# Reading a nanobody interface with a SpoVG family protein

Our target was a SpoVG family protein from Chakrabartyella piscis: MKIDVKIGDIRENANPKAYATAVLDNCFVVSGIRILNGKHGDFVAMPSYKNSKGEYTDYCHPITKEFKKEFNSAILEAFEQKQLQSLEHEEAPNWSQQQTM

We started from this nanobody: EVQLVESGGGLVQPGGSLRLSCAASGVTSRNSFSGWFRQAPGKGREFVATHRRGIGEVRTNYADSVKGRFTISRDNAGNSVYLQMNSLRAEDTAVYYCLFDFVVDDTPELGEKYWGQGTQVTVSS

Predicted starting complex, target first:
């Protein structure tokens, strides 16, 4: 299955760290995907709603272990590429001394 | 207050090795992402290696120019990140910066990104 990922703006110092959209086989779009930092590390969260019991339920999700891994990896890989680009654009570490004027 | 201490830089001949260390202190928050970036004179900053902790896995990334020669690792008990640099070349000459991205708990509270002050690596005959 072809997975095309678009990562939104990197949300500096925030959680979710970014939002993502995935297009599956050029014919189906999943919006509202979040990259979150949790207690045990970074993970991908599907778009979800809060049900009548106060529990979160995904609007959609991978149904096989193999595809869940492939889908999550595609999202994280795209996020990492955009995050690295953002970090390379940042000023050198000495900028904080220059900014305190 | 978070403070980063980099060490391990220096002058080395081509083909040599160096091990860079970056230790974070004053940290009470969790860290899921850290890495090394470098900047050669007159050039922009470029990523070298990154380490990301996910749920049940660790993801590492390397710049193509360093794959197979450099290894990023992390102290599981401490807040330290390392860069083992082998088979060094003249083009590896740069100031190397460590990065730690600390995030405060599961709230909308702000995390903080911290850069080290840099350690010089010079590869020369």
């Amino acid at each position: 299955m072809k997975i095309d990922v678009k990562i939104g703006d990197i949300r500096e110092n925030a959680n979710p760290k970014a939002y993502a959209t995935a297009v599956l086989d050029n014919c189906f779009v999943v919006s509202g995907i979040r990259i979150l930092n949790g207690k045990h590390g970074d993970f991908v969260a599907m778009p979800s709603y809060k049900n009548s019991k106060g529990e979160y339920t995904d609007y959609c999700h991978p149904i096989t272990k193999e595809f869940k891994k492939e889908f999550n990896s595609a999202i994280l890989e795209a996020f990492e590429q955009k995050q690295l680009q953002s970090l390379e654009h940042e000023e050198a570490p000495n900028w904080s001394q220059q900014q305190t004027m | 207050e978070v403070q980063l201490v980099e060490s391990g830089g220096g002058l080395v001949q081509p083909g040599g090795s160096l091990r860079l260390s970056c230790a974070a202190s004053g940290v009470t928050s969790r860290n899921s992402f850290s890495g090394w970036f470098r900047q050669a004179p007159g050039k922009g900053r470029e990523f070298v290696a990154t380490h990301r902790r996910g749920i049940g896995e660790v993801r590492t990334n390397y710049a193509d120019s360093v794959k197979g020669r450099f290894t990023i690792s992390r102290d599981n008990a401490g807040n330290s990140v390392y860069l083992q640099m082998n088979s060094l070349r003249a083009e590896d000459t740069a100031v190397y910066y460590c990065l730690f991205d600390f995030v405060v708990d599961d709230t909308p509270e702000l995390g903080e990104k911290y850069w080290g002050q840099g350690t010089q690596v010079t590869v020369s005959s």

Let me walk you around the site, numbering each chain sequentially rather than by an antibody scheme. A target helix presented L76, E80, Q83, L84 and L87. Binder F33, F37, L99 and W115 gathered around L87, while binder R52 and R59 paired with E80. Nearby, the target's N37 to F43 stretch met CDR1 and CDR2, and its E12 to K17 stretch faced CDR3.

All the structures and binding changes here were computed, and none was measured. In each round, a script made substitutions in the best design so far, which I'll call the current lead.

## Round 1: F33Y+G54D

We began with F33Y+G54D. In CDR1, F33 rested against target Q83 and L87; in CDR2, G54 grazed target H40, G41 and D42.

The variant was predicted to bind far more weakly, and we kept the starting design. No reliable pose emerged. A buried hydroxyl or an acid beside target D42 could each have been costly.

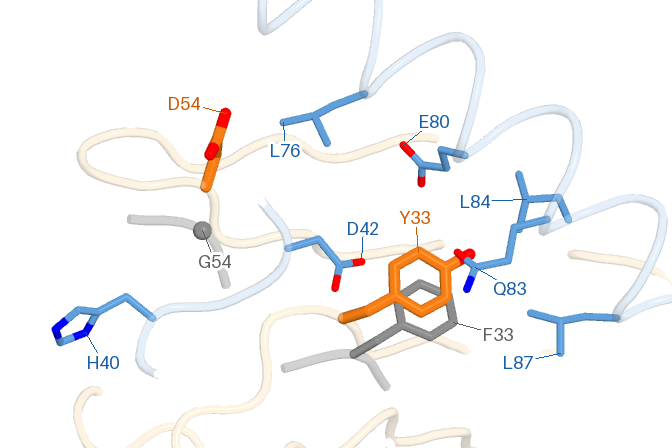
F33Y+G54D near target D42, Q83 and L87, with old side chains in gray, new ones in orange and target residues in blue. Only one of the repeated predictions is pictured each time, with dashes for its possible hydrogen bonds; the description keeps to bonds found in a majority of the models.

## Round 2: L110I+K113R

Both substitutions lay in CDR3. L110 brushed target N13, while K113 formed salt bridges with target E12 and E90 and leaned on L87.

This pair was predicted to bind more tightly and became the current lead. R113 kept the lysine's contacts and added a backbone hydrogen bond to target N13, which I110 still only brushed. Arginine's broad charged group may have suited the two glutamates, although neither substitution was tested alone.

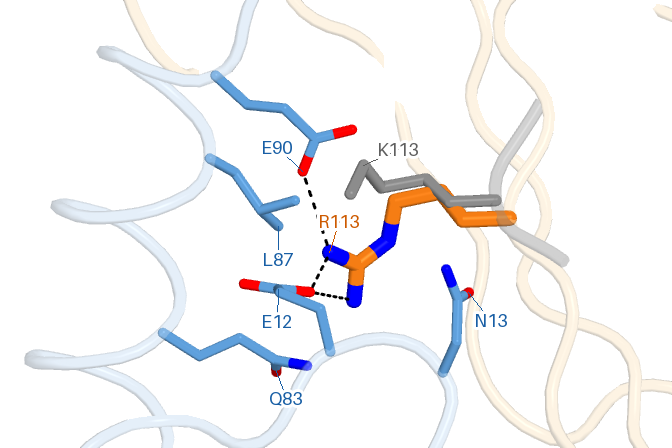
K113R with target E12, N13, L87 and E90.

## Round 3: S32N+G54R

Here S32N replaced a CDR1 serine that hydrogen-bonded to target N37 and D42, and G54R replaced the glycine beside D42.

The model judged this design less likely to bind, so it was dropped. N32 reached target G38 but lacked the bond to D42. R54 paired with target E80, while binder R52 lost its salt bridge to D42. Loosening the hold on D42 may have outweighed the gains.

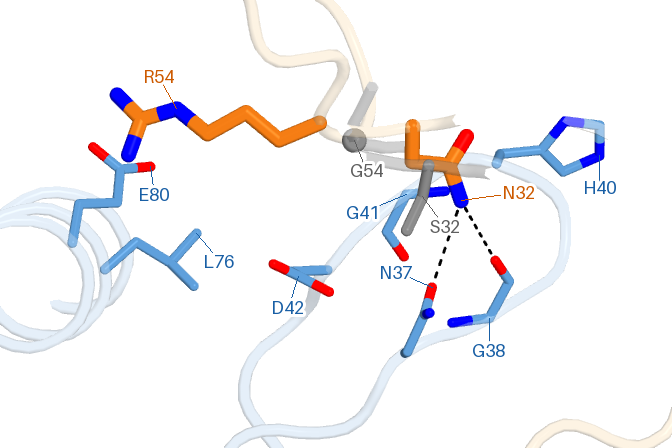
S32N+G54R with target N37, G38, D42 and E80.

## Round 4: T50S+I55L

Now consider T50S+I55L in CDR2. T50 hardly reached target L84, and I55 lay against target H40 and F43.

The change was predicted to be roughly neutral, and the current lead stayed. L55 kept target F43, met N72 and L76, and made a backbone hydrogen bond with D42. One hydrophobic arrangement apparently served about as well as another.

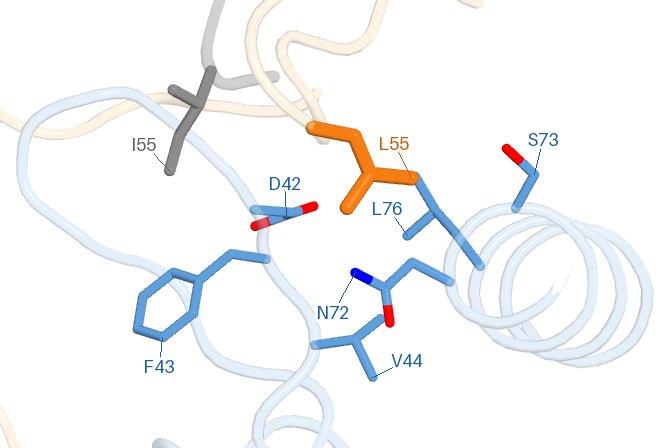
I55L, with the old binder overlaid on the new pose, beside target D42, F43, N72 and L76.

## Round 5: R52Q+P108L

In CDR2, R52 bridged target D42 and E80, touched F79 and hydrogen-bonded to Q83, though it sat near the positive K17. In CDR3, the backbone of P108 bonded to target N15.

R52Q+P108L was expected to be a far weaker binder and was discarded. It could not be placed with confidence. I suspect the missing charge between two target acids, but P108L may have contributed.

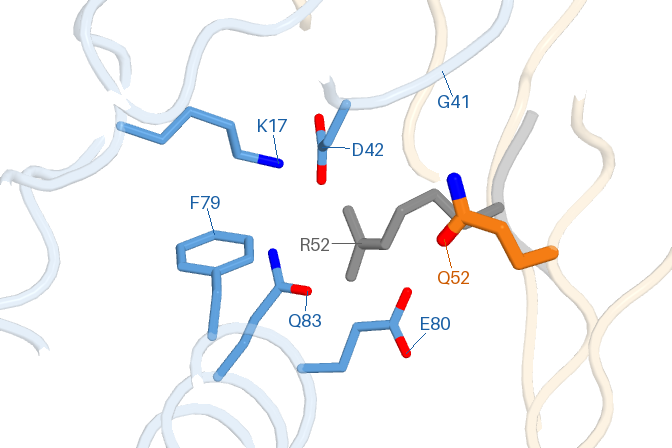
R52Q with target K17, D42, E80 and Q83.

## Round 6: G54R+E109Y

This round combined G54R, at the glycine skirting target H40 to D42, with E109Y in CDR3. E109 shared a backbone hydrogen bond with target N15.

Predicted binding weakened, leaving the current lead in place. R54 paired with target E77 and E80, and Y109 contacted A14, N15, K17 and N37. However, binder S32 lost its bonds to target N37 and D42, perhaps the greater cost.

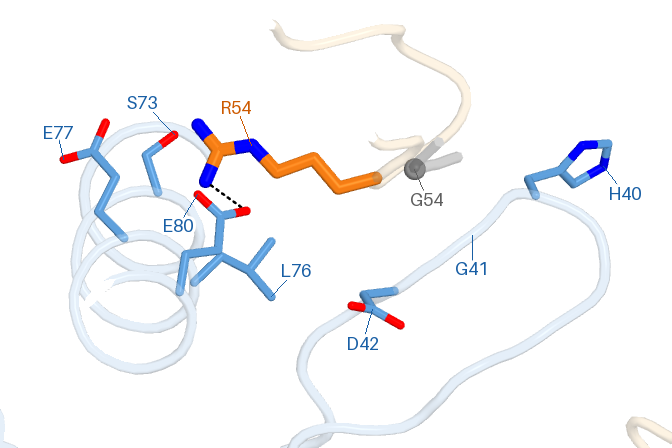
G54R with target D42, L76, E77 and E80.

## Round 7: I55A

What about I55A alone? It shortened the CDR2 side chain that lay against target H40 and F43.

The substitution was predicted to be deleterious and was not kept. Alanine only skimmed target H40 and D42 and no longer reached F43. Since leucine had been tolerated, this position probably needed hydrophobic bulk more than one particular shape.

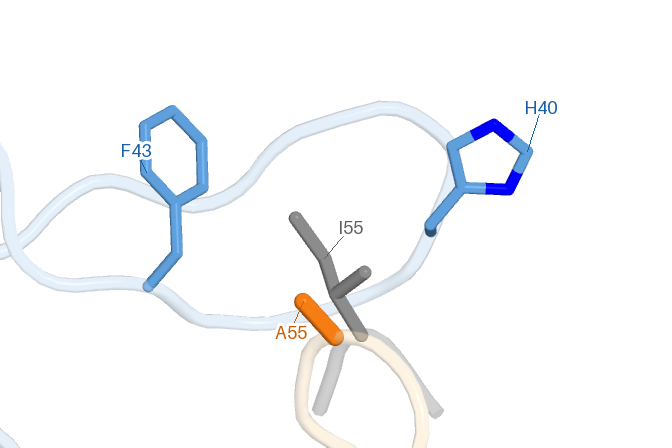
I55A with target H40 and F43.

## Round 8: S32Q+G111T

S32Q lengthened the side chain bonded to target N37 and D42. G111T replaced a CDR3 glycine whose backbone bonded to that of target N13.

By the model, this variant was far less likely to bind, and it was set aside. Without a dependable pose, contacts could not tell us why, or which substitution mattered.

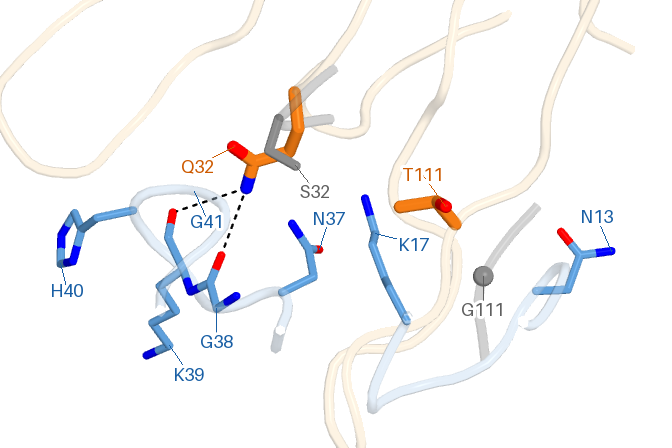
S32Q+G111T with target N13, K17, N37 and G38.

## Round 9: R53D+G54R

These substitutions were neighbours in CDR2. R53 touched target H40 and hydrogen-bonded to the backbones of H40 and D42; G54 lightly contacted the same turn.

The pair was predicted to bind much more weakly and went no further. D53 scarcely touched the turn, and although R54 reached target E80, binder S32 lost its bond to D42. An acid near D42 was plausibly unwelcome, but its effect was not isolated.

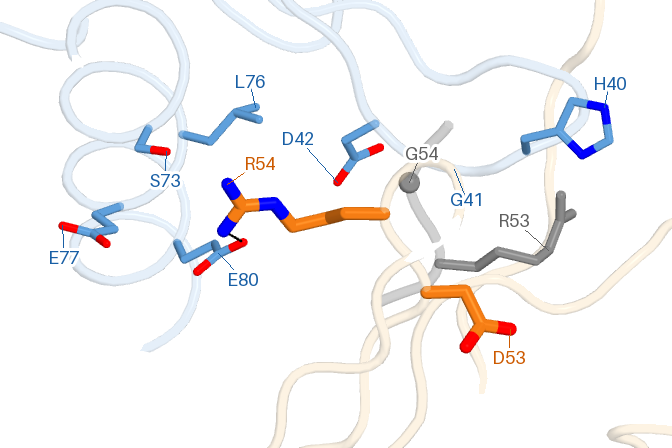
R53D+G54R with target H40, D42, L76 and E80.

## Round 10: G54R

Then came G54R by itself, again replacing the glycine that grazed target H40, G41 and D42.

It was predicted to be strongly deleterious, so glycine stayed. The arginine gained target L76 and a salt bridge to E80, but binder S32 let go of target D42, and binder F33 of target Q83. My reading is that this spot needed glycine's small size or backbone freedom, and a new salt bridge could not pay for disturbing its neighbours.

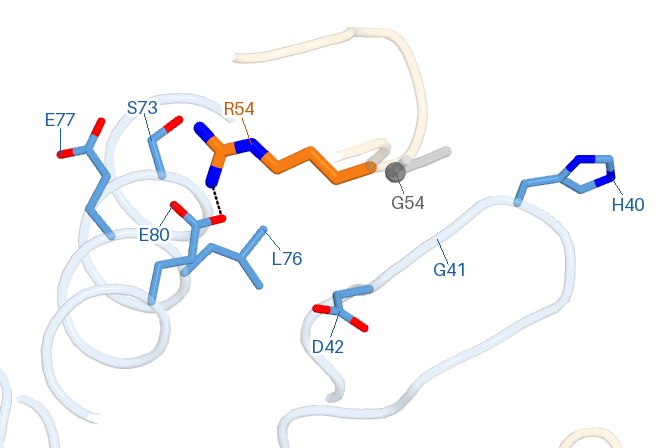
G54R with target G41, D42, L76 and E80.

## Round 11: S32Q

S32Q was also tried singly, at the CDR1 serine that bonded to target N37 and D42.

The result was expected to be a weaker binder, and the current lead held. Glutamine bonded instead to the backbone of target G38 and K39 and touched G41. It was probably too long to engage the serine's partners.

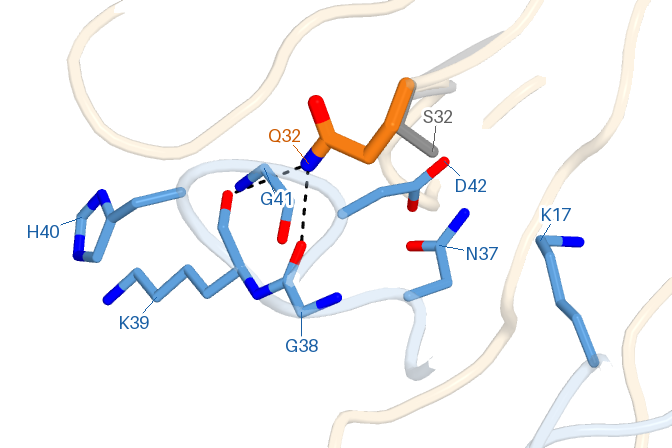
S32Q with target N37, G38, K39 and D42.

## Round 12: E57G

E57G removed a CDR2 side chain that made only glancing contact with target L76.

The model made binding less likely, so E57 remained. G57 had no persistent target contact, and binder I55 gained a backbone bond with target D42. Those contacts did not explain the result; extra loop flexibility was one possibility.

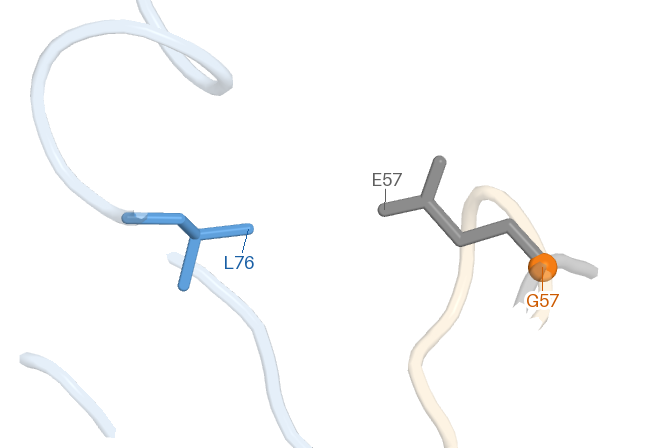
E57G with target L76.

## Round 13: S32Y+R59S

S32Y put a ring in place of the serine bonded to target N37 and D42. R59S shortened a CDR2 arginine that lay along target L76 and paired with E80.

Much weaker binding was predicted, and neither substitution was retained. There was no trustworthy pose, so crowding at position 32 and a lost salt bridge at 59 remained guesses.

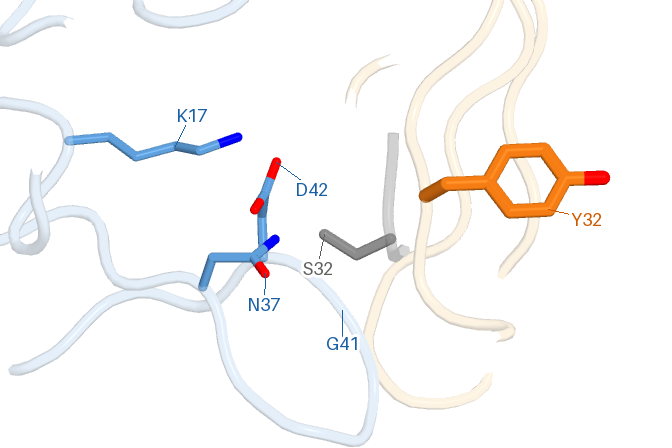
S32Y with target K17, N37, G41 and D42.

## Round 14: S32N+E112K

S32N again changed the serine that held target N37 and D42. With it came E112K, at a CDR3 position just brushing target N13.

This design was expected to be a stronger binder and became the current lead. N32 kept both hydrogen bonds, added one to the backbone of target G38, and nestled against G41 and D42. K112 still only brushed N13, while binder D101 regained a salt bridge to target K17. Asparagine's fit offered a plausible explanation, but the charge reversal might also have helped.

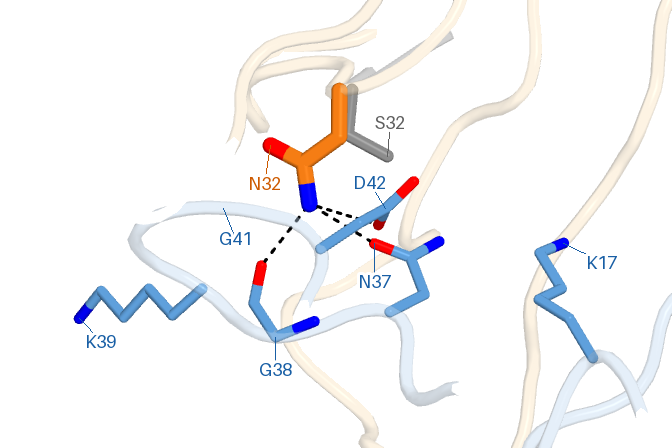
S32N with target N37, G38, G41 and D42.

## Round 15: F33Q+G54I

F33Q replaced the CDR1 ring resting on target Q83 and L87, and G54I added a branched side chain beside target D42.

Together they were predicted to be highly deleterious and were rejected. Q33 hydrogen-bonded to target Q83 but gave up L87. I54 pressed against target D42 and L76, while binder N32 and R52 lost their packing against D42. Lost hydrophobic cover and crowding may both have counted.

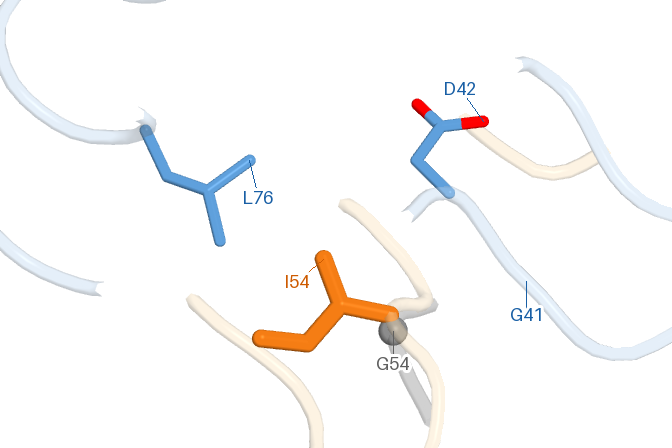
G54I with target G41, D42 and L76.

## Round 16: G111T

Next, G111T was made on its own. In the current lead, this CDR3 glycine only skimmed target N13 and A14.

The variant was predicted to bind more tightly and took over as the current lead. T111 hydrogen-bonded to target K17, and binder R30 gained bonds to target N37 and G38. The hydroxyl may have helped seat the binder. Remember that G111T was part of the unfavorable pair in round 8, when positions 32 and 112 differed: a pair's result need not describe each member.

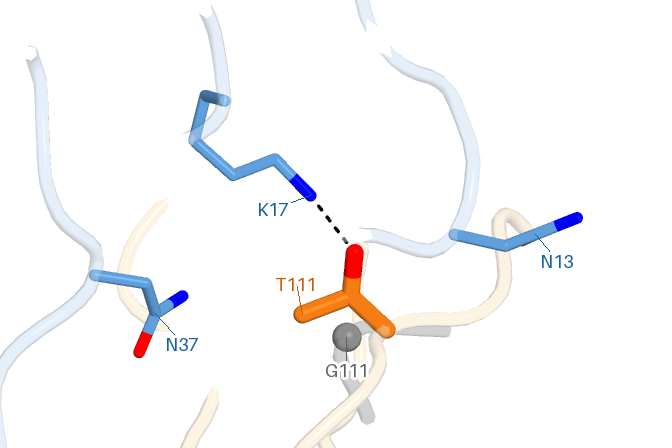
G111T with target N13, K17 and N37.

## Round 17: F33Y+R113F

F33Y added a hydroxyl to the ring against target Q83 and L87. R113F replaced the arginine that bridged target E12 and E90 and touched L87.

The model rated binding far less likely, and the current lead stood. Both new rings contacted target L87, but position 113 lost its salt bridges, and binder N32 lost its bond to target D42. Aromatic packing probably could not replace charge pairing, though F33Y may have shared the blame.

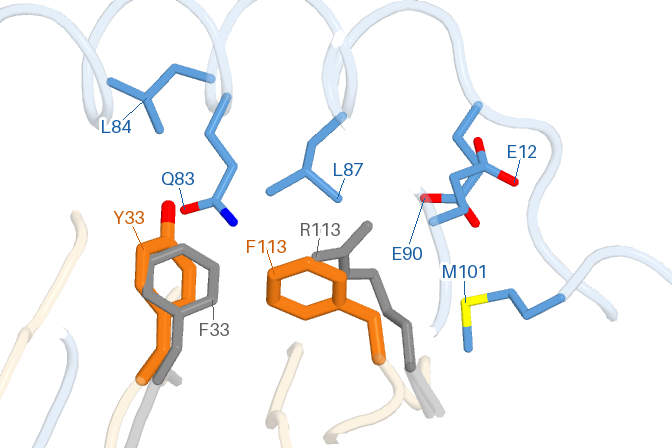
F33Y+R113F with target E12, Q83, L87 and E90.

## Round 18: R30I+L99V

In CDR1, R30 hydrogen-bonded to target N37 and G38 and lay against K39. In CDR3, L99 touched target L87.

R30I+L99V was predicted to bind far more weakly and was not carried forward. Neither new residue kept a stable target contact. Both were presumably too short, and isoleucine also lacked arginine's hydrogen-bonding side chain.

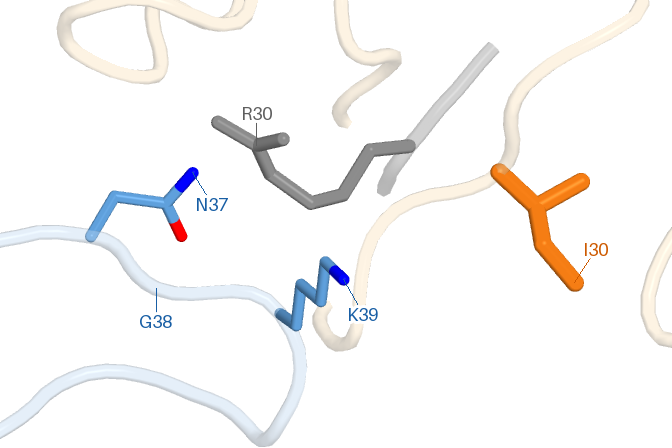
R30I with target N37, G38 and K39.

## The design and its lessons

The best design overall came from round 16 and carried S32N+L110I+G111T+E112K+K113R: EVQLVESGGGLVQPGGSLRLSCAASGVTSRNNFSGWFRQAPGKGREFVATHRRGIGEVRTNYADSVKGRFTISRDNAGNSVYLQMNSLRAEDTAVYYCLFDFVVDDTPEITKRYWGQGTQVTVSS

It was predicted to bind far more tightly than the starting nanobody, with moderate confidence in the modelled interface.

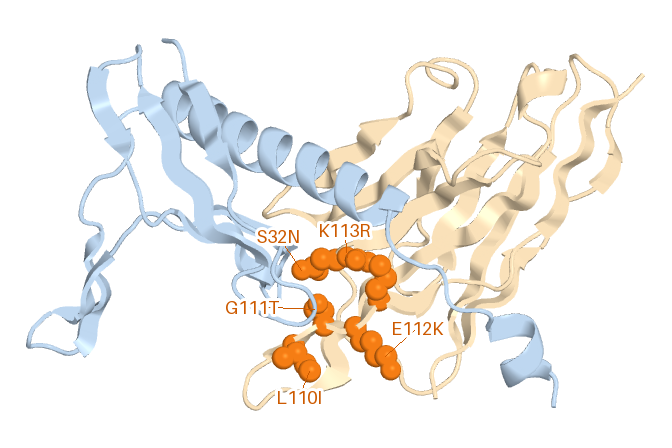
The whole final complex, with the target in pale blue, the binder in pale orange and side chains that differ from the start as orange spheres.

So what did this target want? Along its helix, the predictions favored hydrophobic cover for L84 and L87, supplied by binder F33, F37, F47 and L99. For its acids, they favored arginines: binder R52 between D42 and E80, R59 at E80, and R113 between E12 and E90. That evidence came from contacts and paired substitutions, and the framework positions were never varied.

Around target N37 to F43, they favored a close fit: a long hydrogen-bond donor at binder position 30, a compact polar residue such as asparagine at 32, glycine at 54, and isoleucine or leucine at 55. In CDR3, they favored threonine at 111, within reach of target K17.

They argued against glutamine at 32, alanine at 55, glycine at 57 and arginine at 54; indeed, every variant that replaced G54 was predicted to bind more weakly. Above all, they favored adding contacts while preserving the binder's existing network around target D42.